User: The target is TfoX N-terminal domain-containing protein.

Target sequence: MAATVEELFEEVATRLVAEGAERGRMLRSEGLKAGGRFFAFAKGHELVVKLPATRVRELVDCGAGEPFRSGGRVMKEWVTLRPSSSGALTHYVAEAREFVL

Starting binder: NKKKNPPATPAGKRAAQAVVDELNRRLKGLPEELRRQIIDVLQEAVDNAVTFDEDEGFERAFQIAGGSDDAPEPTTKLVMSSLNRVAKFLRQ

Backbone model:
Amino acid sequence: MAATVEELFEEVATRLVAEGAERGRMLRSEGLKAGGRFFAFAKGHELVVKLPATRVRELVDCGAGEPFRSGGRVMKEWVTLRPSSSGALTHYVAEAREFVL
Amino acid sequence: NKKKNPPATPAGKRAAQAVVDELNRRLKGLPEELRRQIIDVLQEAVDNAVTFDEDEGFERAFQIAGGSDDAPEPTTKLVMSSLNRVAKFLRQ
């Protein structure tokens, strides 16, 4: 039975909390914080992560991600992804954590 | 222009601090952690004479409001307007 992105995210979150990340709710979704700032959250089959604007643009341009919007505004340092594997999800979340540390 | 912040005048910094102090009193009805996050970002701006550009200001507002409420629009607007008031006095 295939795990959803949200289920895979919970596995990664458990490990990162053990390493000092903090859980929190972001836009009604389970999320992760470092240094008081959210860097990742997941809902259903989508992973939303905070990354440098150039990295976001790369992911959107190649079709791996879609722009994330809040209140009608495109957030330049956030991207919505649909990782197809636990490895891909883990990589993006770790990348986001490093960006905000 | 997104260049480094110009030096704030002493009068400008005092006026910006007065905005922060007013909001700190006015927002005592909010949950303590929410109020603290709002005041912290404003105080950071005053202490460092930093004016956030519109995108960074919205990011800071998004972090605070999105973490605090299911319907974050009023909080986002409050943070953005407060940052703009502070920035106005820091720039003269």
């Amino acid at each position: 039975m295939a795990a959803t992105v949200e289920e895979l995210f919970e596995e990664v979150a458990t490990r990162l909390v053990a390493e000092g990340a903090e859980r929190g709710r972001m836009l009604r979704s389970e999320g992760l914080k470092a240094g008081g700032r959210f860097f990742a959250f997941a809902k259903g089959h989508e992973l939303v992560v905070k990354l440098p604007a150039t990295r976001v643009r790369e992911l959107v341009d190649c079709g791996a991600g879609e722009p994330f919007r809040s209140g009608g505004r495109v957030m330049k340092e956030w991207v919505t992804l649909r990782p197809s594997s636990s490895g891909a999800l883990t990589h993006y979340v770790a990348e986001a954590r490093e960006f905000v540390l | 222009n997104k260049k480094k912040n110009p030096p704030a005048t002493p009068a400008g910094k005092r006026a910006a601090q007065a905005v922060v102090d007013e909001l700190n009193r006015r927002l005592k009805g909010l949950p303590e952690e929410l109020r603290r996050q709002i005041i912290d970002v404003l105080q950071e701006a005053v202490d460092n004479a930093v004016t956030f550009d519109e995108d960074e200001g919205f990011e800071r507002a998004f972090q605070i409001a999105g973490g605090s409420d299911d319907a974050p629009e009023p909080t986002t607007k409050l943070v953005m307007s407060s940052l703009n008031r502070v920035a106005k006095f820091l720039r003269q």

All structures and effects on binding here are computed, with nothing measured in a laboratory.

The first candidate changes the binder's E to D at position 59. E59 forms a salt bridge with target K50 and a hydrogen bond with target W78. What happens?

Reply: Computed binding goes down sharply, and the binder has no reliable placement on the target. Aspartate keeps the charge but is one carbon shorter, so it probably cannot reach both partners. The starting design stays.

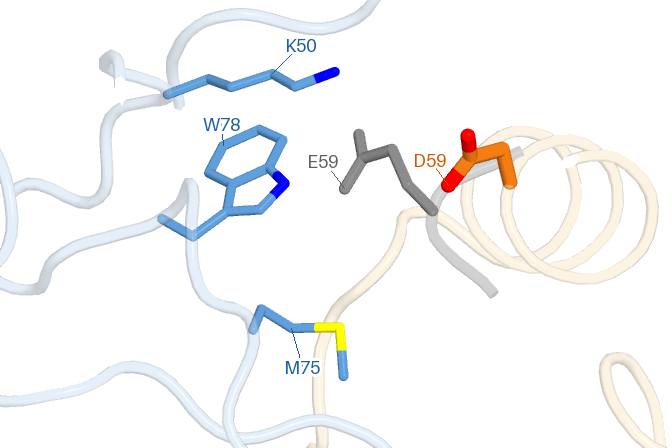
E to D at position 59 near target K50, M75 and W78, with the old side chain gray, the new one orange and target residues blue. In every panel, a dashed line is a polar contact in that particular model; the text counts only contacts that most of the models share.

User: What about F to Y at position 58, E to Q at 59 and D to S at 70? F58 rests against target S70, R73 and M75, E59 engages K50 and W78, and D70 grazes R28.

Reply: Predicted binding is greatly reduced, with no clear docking arrangement. Losing the charge that pairs with target K50 is a plausible cause, but the substitutions cannot be separated.

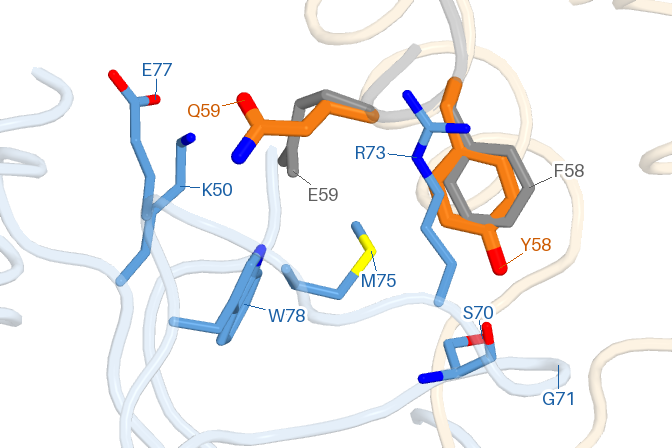
E to Q at position 59 and F to Y at 58, overlaid on the earlier pose near target K50, S70, R73 and W78.

User: Next come E to D at position 59, R to H at 60 and F to Y at 62. E59 pairs with target K50, R60 lies near the similarly charged R37, and F62 nestles among target M26, L27, F68, S70, M75 and W78.

Reply: This set is predicted to be very harmful, and its contacts are uncertain. D59 is damaging alone, so little can be learned about the other two.

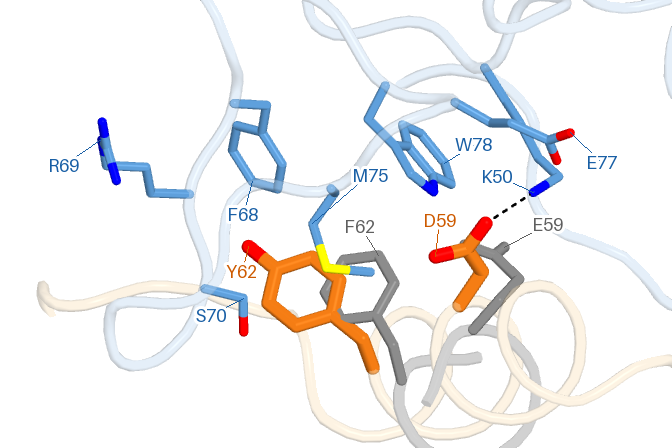
F to Y at position 62 and E to D at 59, near target K50, F68, M75 and W78.

User: How does L to M at position 83 fare? L83, in the binder's fourth helix, has no lasting target contact.

Reply: Predicted binding is improved, making this the best design so far. M83 has no lasting contact either, but binder D69 gains a backbone hydrogen bond with target R28. Flexible methionine may adjust the binder's own packing, though direct contacts do not explain the gain.

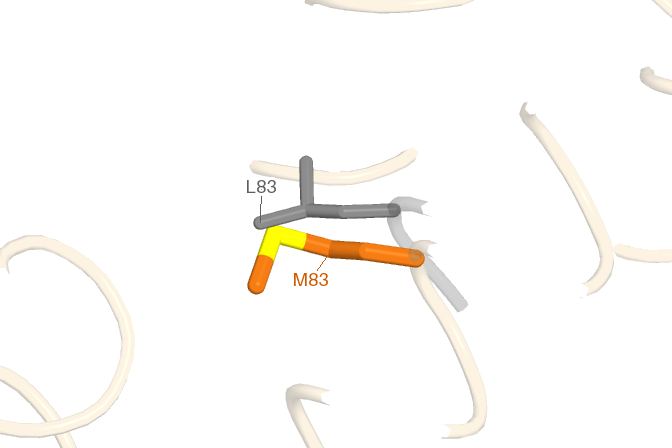
L to M at position 83, with no target residue close enough to draw.

User: Keeping M83, consider E to Y at position 54, F to Y at 62 and G to F at 66. E54 forms a salt bridge with target R73, F62 fills the mostly nonpolar pocket, and G66 shares a backbone hydrogen bond with target L27.

Reply: Computed binding goes far down, leaving no trustworthy pose. A lost charge pair and added bulk along the binder's third helix could both contribute.

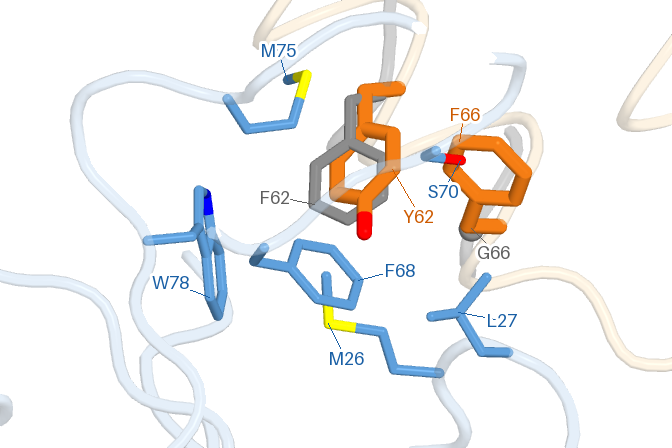
F to Y at position 62 and G to F at 66, near target M26, L27, F68 and W78.

User: And P to D at position 72? This loop proline leans on target L27.

Reply: It is predicted to be strongly harmful, and the binder finds no definite position. In this sequence, trading a rigid, nonpolar residue for a charged one may cost the L27 contact with nothing to compensate.

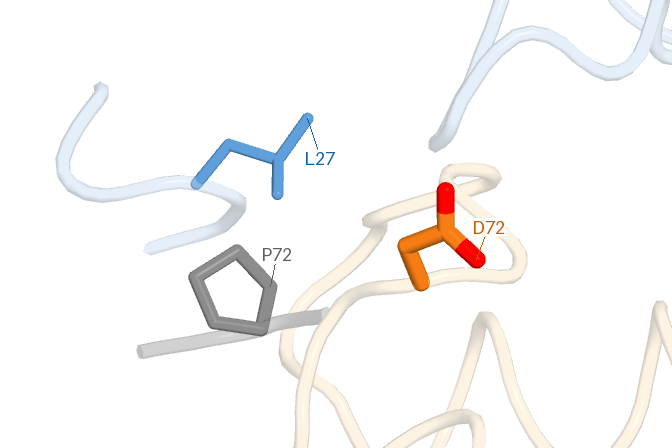
P to D at position 72, overlaid on the earlier pose beside target L27.

User: Take F to W at position 58, G to N at 66 and G to Q at 67. F58 now touches target R73 and M75, G66 bonds to the L27 backbone, and G67 skims R25, M26 and F38.

Reply: Predicted binding is reduced, and the binder shifts. W58 keeps only target R73, N66 meets M26 and F38 while bonding to the L27 backbone, and Q67 grazes F38. Binder T76 gains target L27, and binder M80 gains S70 and M75, but F62 loses L27 and D69 loses its bond to R28. Larger side chains may push the helix out of place.

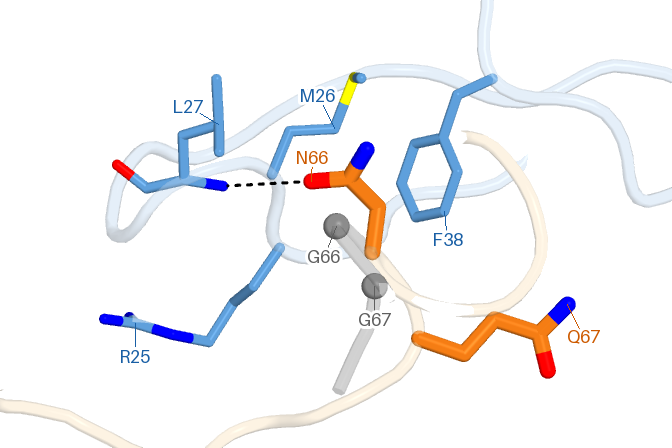
G to N at position 66 and G to Q at 67, near target R25, M26, L27 and F38.

User: What does F to Y at position 62 do alone? F62 occupies the pocket that includes target M26, F68 and W78.

Reply: Computed binding goes down steeply, without a dependable pose. Tyrosine adds only a hydroxyl, which suggests the pocket lacks room or a polar partner for it. This could also account for the earlier candidates carrying Y62.

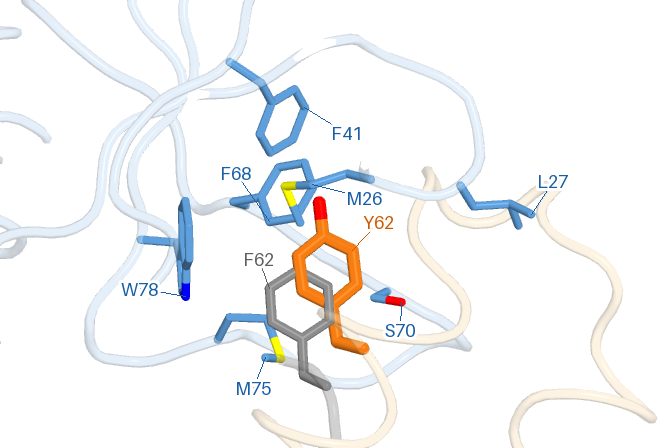
F to Y at position 62 among target M26, L27, F41, F68, S70, M75 and W78.

User: How about R to L at position 60? R60 lies against target R37, although both are positive.

Reply: The substitution is predicted to be very harmful, and no convincing complex emerges. Removing a repulsion might be expected to help, so the contacts explain this poorly. Arginine may supply useful packing or support the binder's own structure.

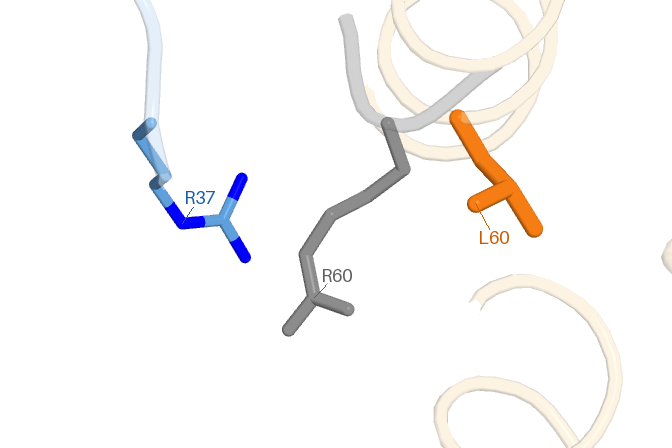
R to L at position 60, overlaid on the earlier pose beside target R37.

User: Next is E to L at position 73, a fourth-helix residue with no consistent target contact.

Reply: Predicted binding is greatly reduced, and the placement becomes uncertain. No lost contact explains it, though negative charge may help near a target surface so rich in arginine and lysine.

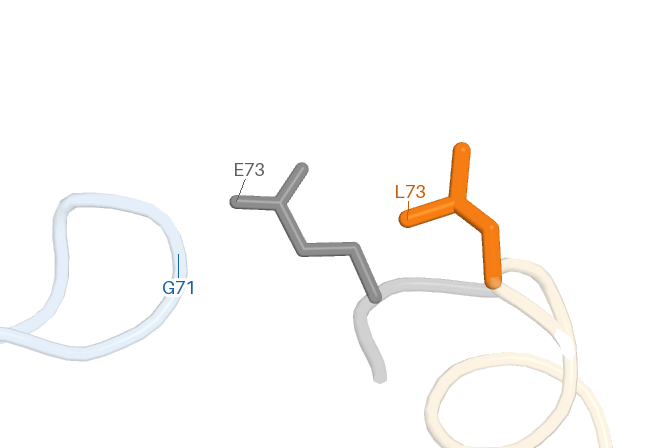
E to L at position 73, overlaid on the earlier pose near target G71.

User: What of E to R at position 54, R to K at 60 and F to Y at 62? E54 pairs with target R73, R60 touches R37, and F62 sits in the pocket.

Reply: Together they are predicted to be highly harmful, with no settled pose. Y62 alone could be enough, and R54 may also repel target R73.

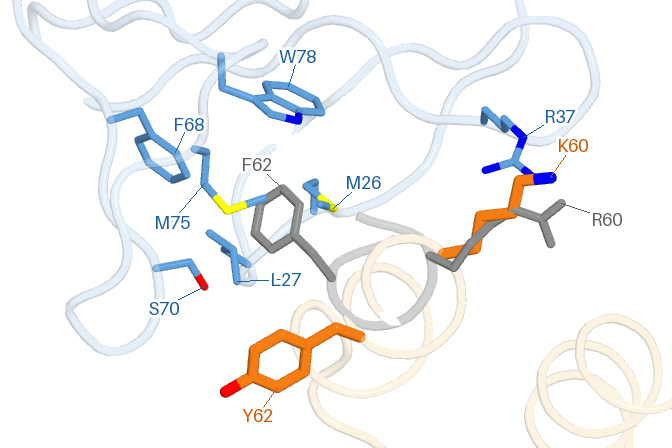
F to Y at position 62 and R to K at 60, overlaid on the earlier pose near target L27, R37, F68 and W78.

User: Consider E to D at position 54, F to A at 58 and E to Q at 59. E54 and F58 both meet target R73, F58 also touches M75, and E59 engages K50 and W78.

Reply: Computed binding goes down heavily, and no contacts can be assigned reliably. The set shortens one acid, removes a ring and neutralizes another acid, any of which might matter.

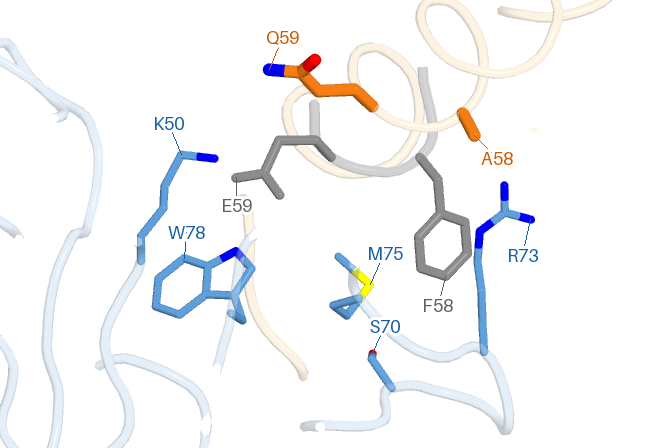
E to Q at position 59 and F to A at 58, overlaid on the earlier pose near target K50, R73, M75 and W78.

User: And D to N at position 55, R to Y at 60 and D to F at 70? D55 forms salt bridges with target R73 and K76, R60 touches R37, and D70 currently has no stable partner.

Reply: Predicted binding is much reduced. N55 makes only a hydrogen bond to target R73, neither Y60 nor F70 holds a contact, and binder F58 loses target M75. The missing salt bridges are a likely contributor, though replacing R60 may matter too.

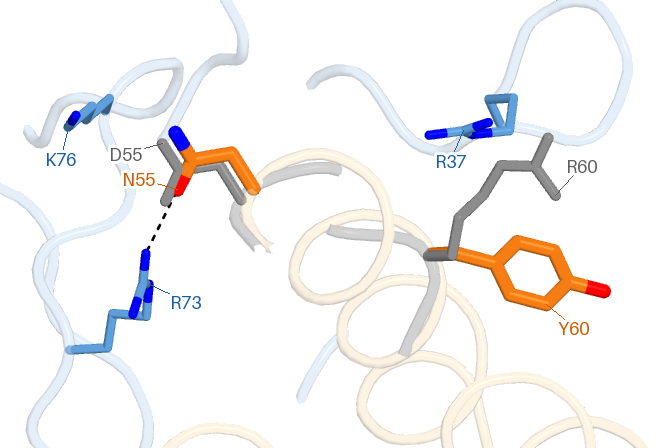
D to N at position 55 and R to Y at 60, near target R37, R73 and K76.

User: What follows from Q to W at position 63? Q63 lies against target R37 and F38 and hydrogen-bonds to the F38 backbone.

Reply: It is predicted to be severely harmful, leaving the binder without a clear seat. Tryptophan is probably too bulky here and unable to reproduce the amide's hydrogen bond.

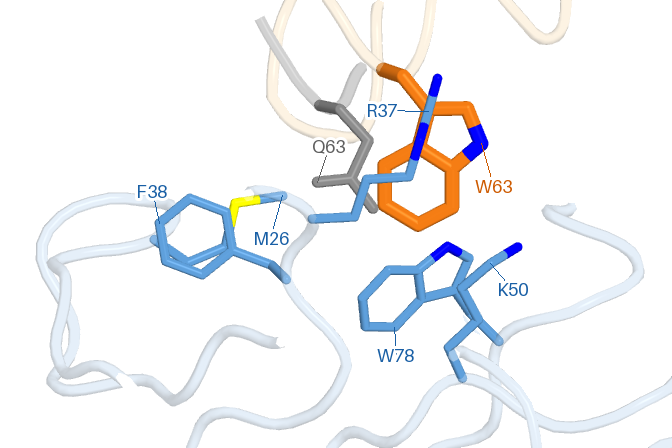
Q to W at position 63, overlaid on the earlier pose near target M26, R37 and F38.

User: Now take E to W at position 59, F to M at 62 and G to D at 67. E59 engages target K50 and W78, F62 fills the pocket, and G67 brushes R25, M26 and F38.

Reply: Computed binding goes far down, with no credible pose. Losing both a salt bridge and the pocket's aromatic ring seems costly, but their shares are unknown.

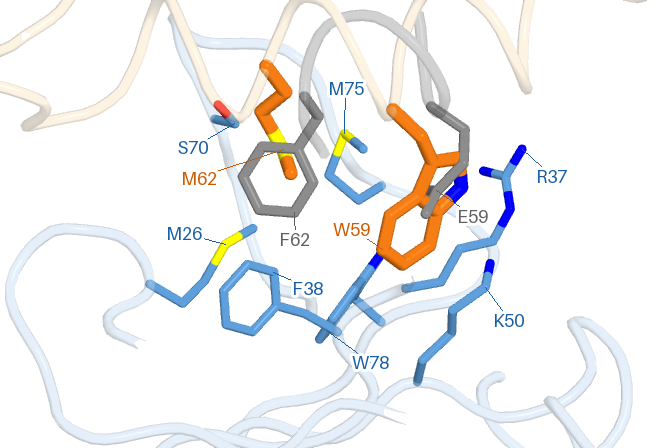
E to W at position 59 and F to M at 62, overlaid on the earlier pose near target M26, K50, M75 and W78.

User: How about E to Y at position 59, G to R at 67 and D to E at 70? E59 pairs with target K50, G67 sits near R25, M26 and F38, and D70 lacks a regular contact.

Reply: Predicted binding is sharply reduced, and the arrangement is unresolved. Tyrosine cannot form the salt bridge, and R67 may crowd or repel target R25.

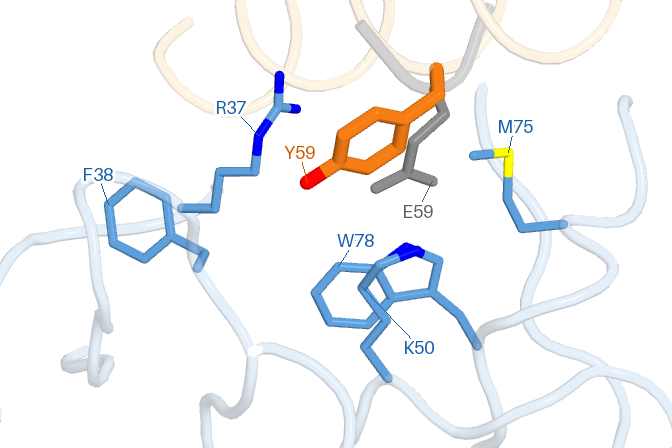
E to Y at position 59, overlaid on the earlier pose near target R37, K50 and W78.

User: Next are P to D at position 72, K to D at 77 and A to L at 87. P72 leans on target L27, while K77 and A87, in the fourth helix, have no lasting target contact.

Reply: Computed binding goes up greatly, and this becomes the best design so far. D72 grazes target R28, D77 rests on G71 and hydrogen-bonds to its backbone, and L87 holds no contact. Binder E59 gains a salt bridge with target R37, F62 reaches F41, and T76 meets L27, while E54 loses its bridge to R73.

Extra negative charge probably suits this positive site, and T76 may stand in for the proline at target L27. No single substitution can take the credit. Since D72 alone is predicted to be very harmful, its companions appear to change or outweigh its effect.

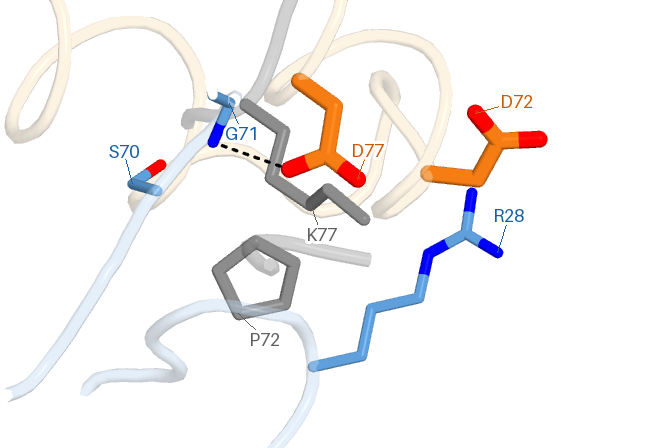
K to D at position 77 and P to D at 72, with the old binder overlaid on the new pose near target R28, S70 and G71.

User: With those three kept, what does N to D at position 24 do? N24, in the first helix, makes no persistent target contact.

Reply: Predicted binding is essentially unchanged, so N24 stays. D24 has no target partner either, suggesting that added negative charge does little away from the interface.

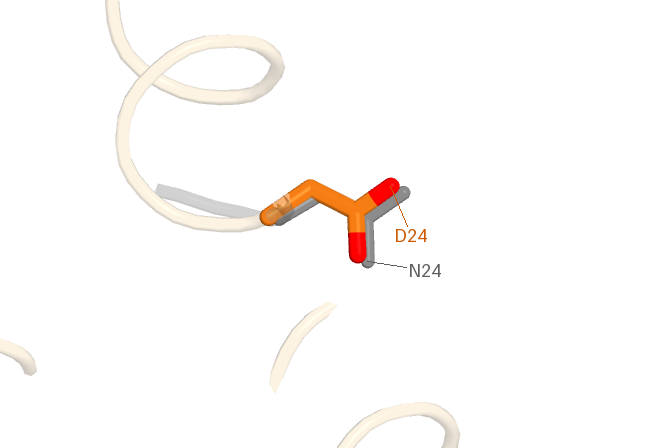
N to D at position 24, with no target residue near enough to show.

User: And D to E at position 70? This loop residue now lightly touches target R28.

Reply: It is predicted to be harmless but brings no clear gain, so D70 stays. E70 also just grazes R28, and such a loose contact is probably insensitive to side-chain length.

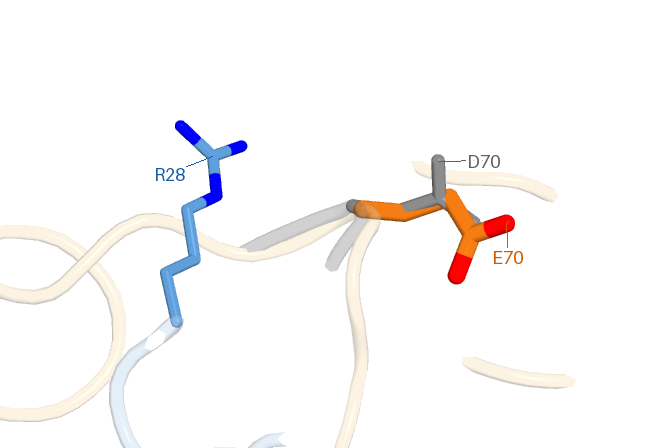
D to E at position 70 beside target R28.

User: Which design is best overall, and what does this target want?

Reply: The best combines L to M at position 83, P to D at 72, K to D at 77 and A to L at 87. Its predicted binding is greatly improved over the start, and its interface is modelled with confidence.

Final binder: NKKKNPPATPAGKRAAQAVVDELNRRLKGLPEELRRQIIDVLQEAVDNAVTFDEDEGFERAFQIAGGSDDADEPTTDLVMSSMNRVLKFLRQ

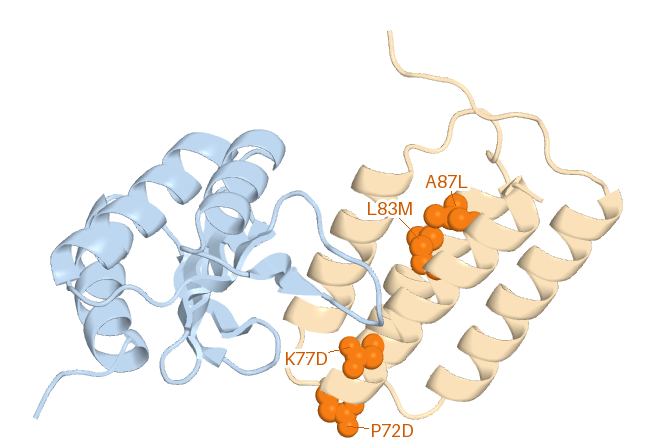
The whole final complex, with the target pale blue, the binder pale orange and side chains that differ from the start as orange spheres.

The predictions favor a nonpolar anchor surrounded by acidic side chains. On the binder's third helix, F62 fills the pocket, E59 reaches target R37, K50 and W78, and the Q63 amide meets the F38 backbone. Binder D55 pairs with target R73 and K76, E56 with R37, and the F58 ring lies against R73, while the small G66 bonds to the L27 backbone.

The following loop and helix widen the interface. Binder D69 and E73 pair with target R25 and K43 respectively, D77 bonds to G71, T76 covers L27, and nonpolar M80 meets S70 and M75. The predictions also favor M83, and D72, D77 and L87 as a set.

They disfavor shortening E59, adding a hydroxyl to F62, placing tryptophan at 63, putting leucine at 60 or 73, and introducing D72 alone. Combined substitutions also argue, less directly, against neutralizing D55 or E59 and against enlarging G66 and G67.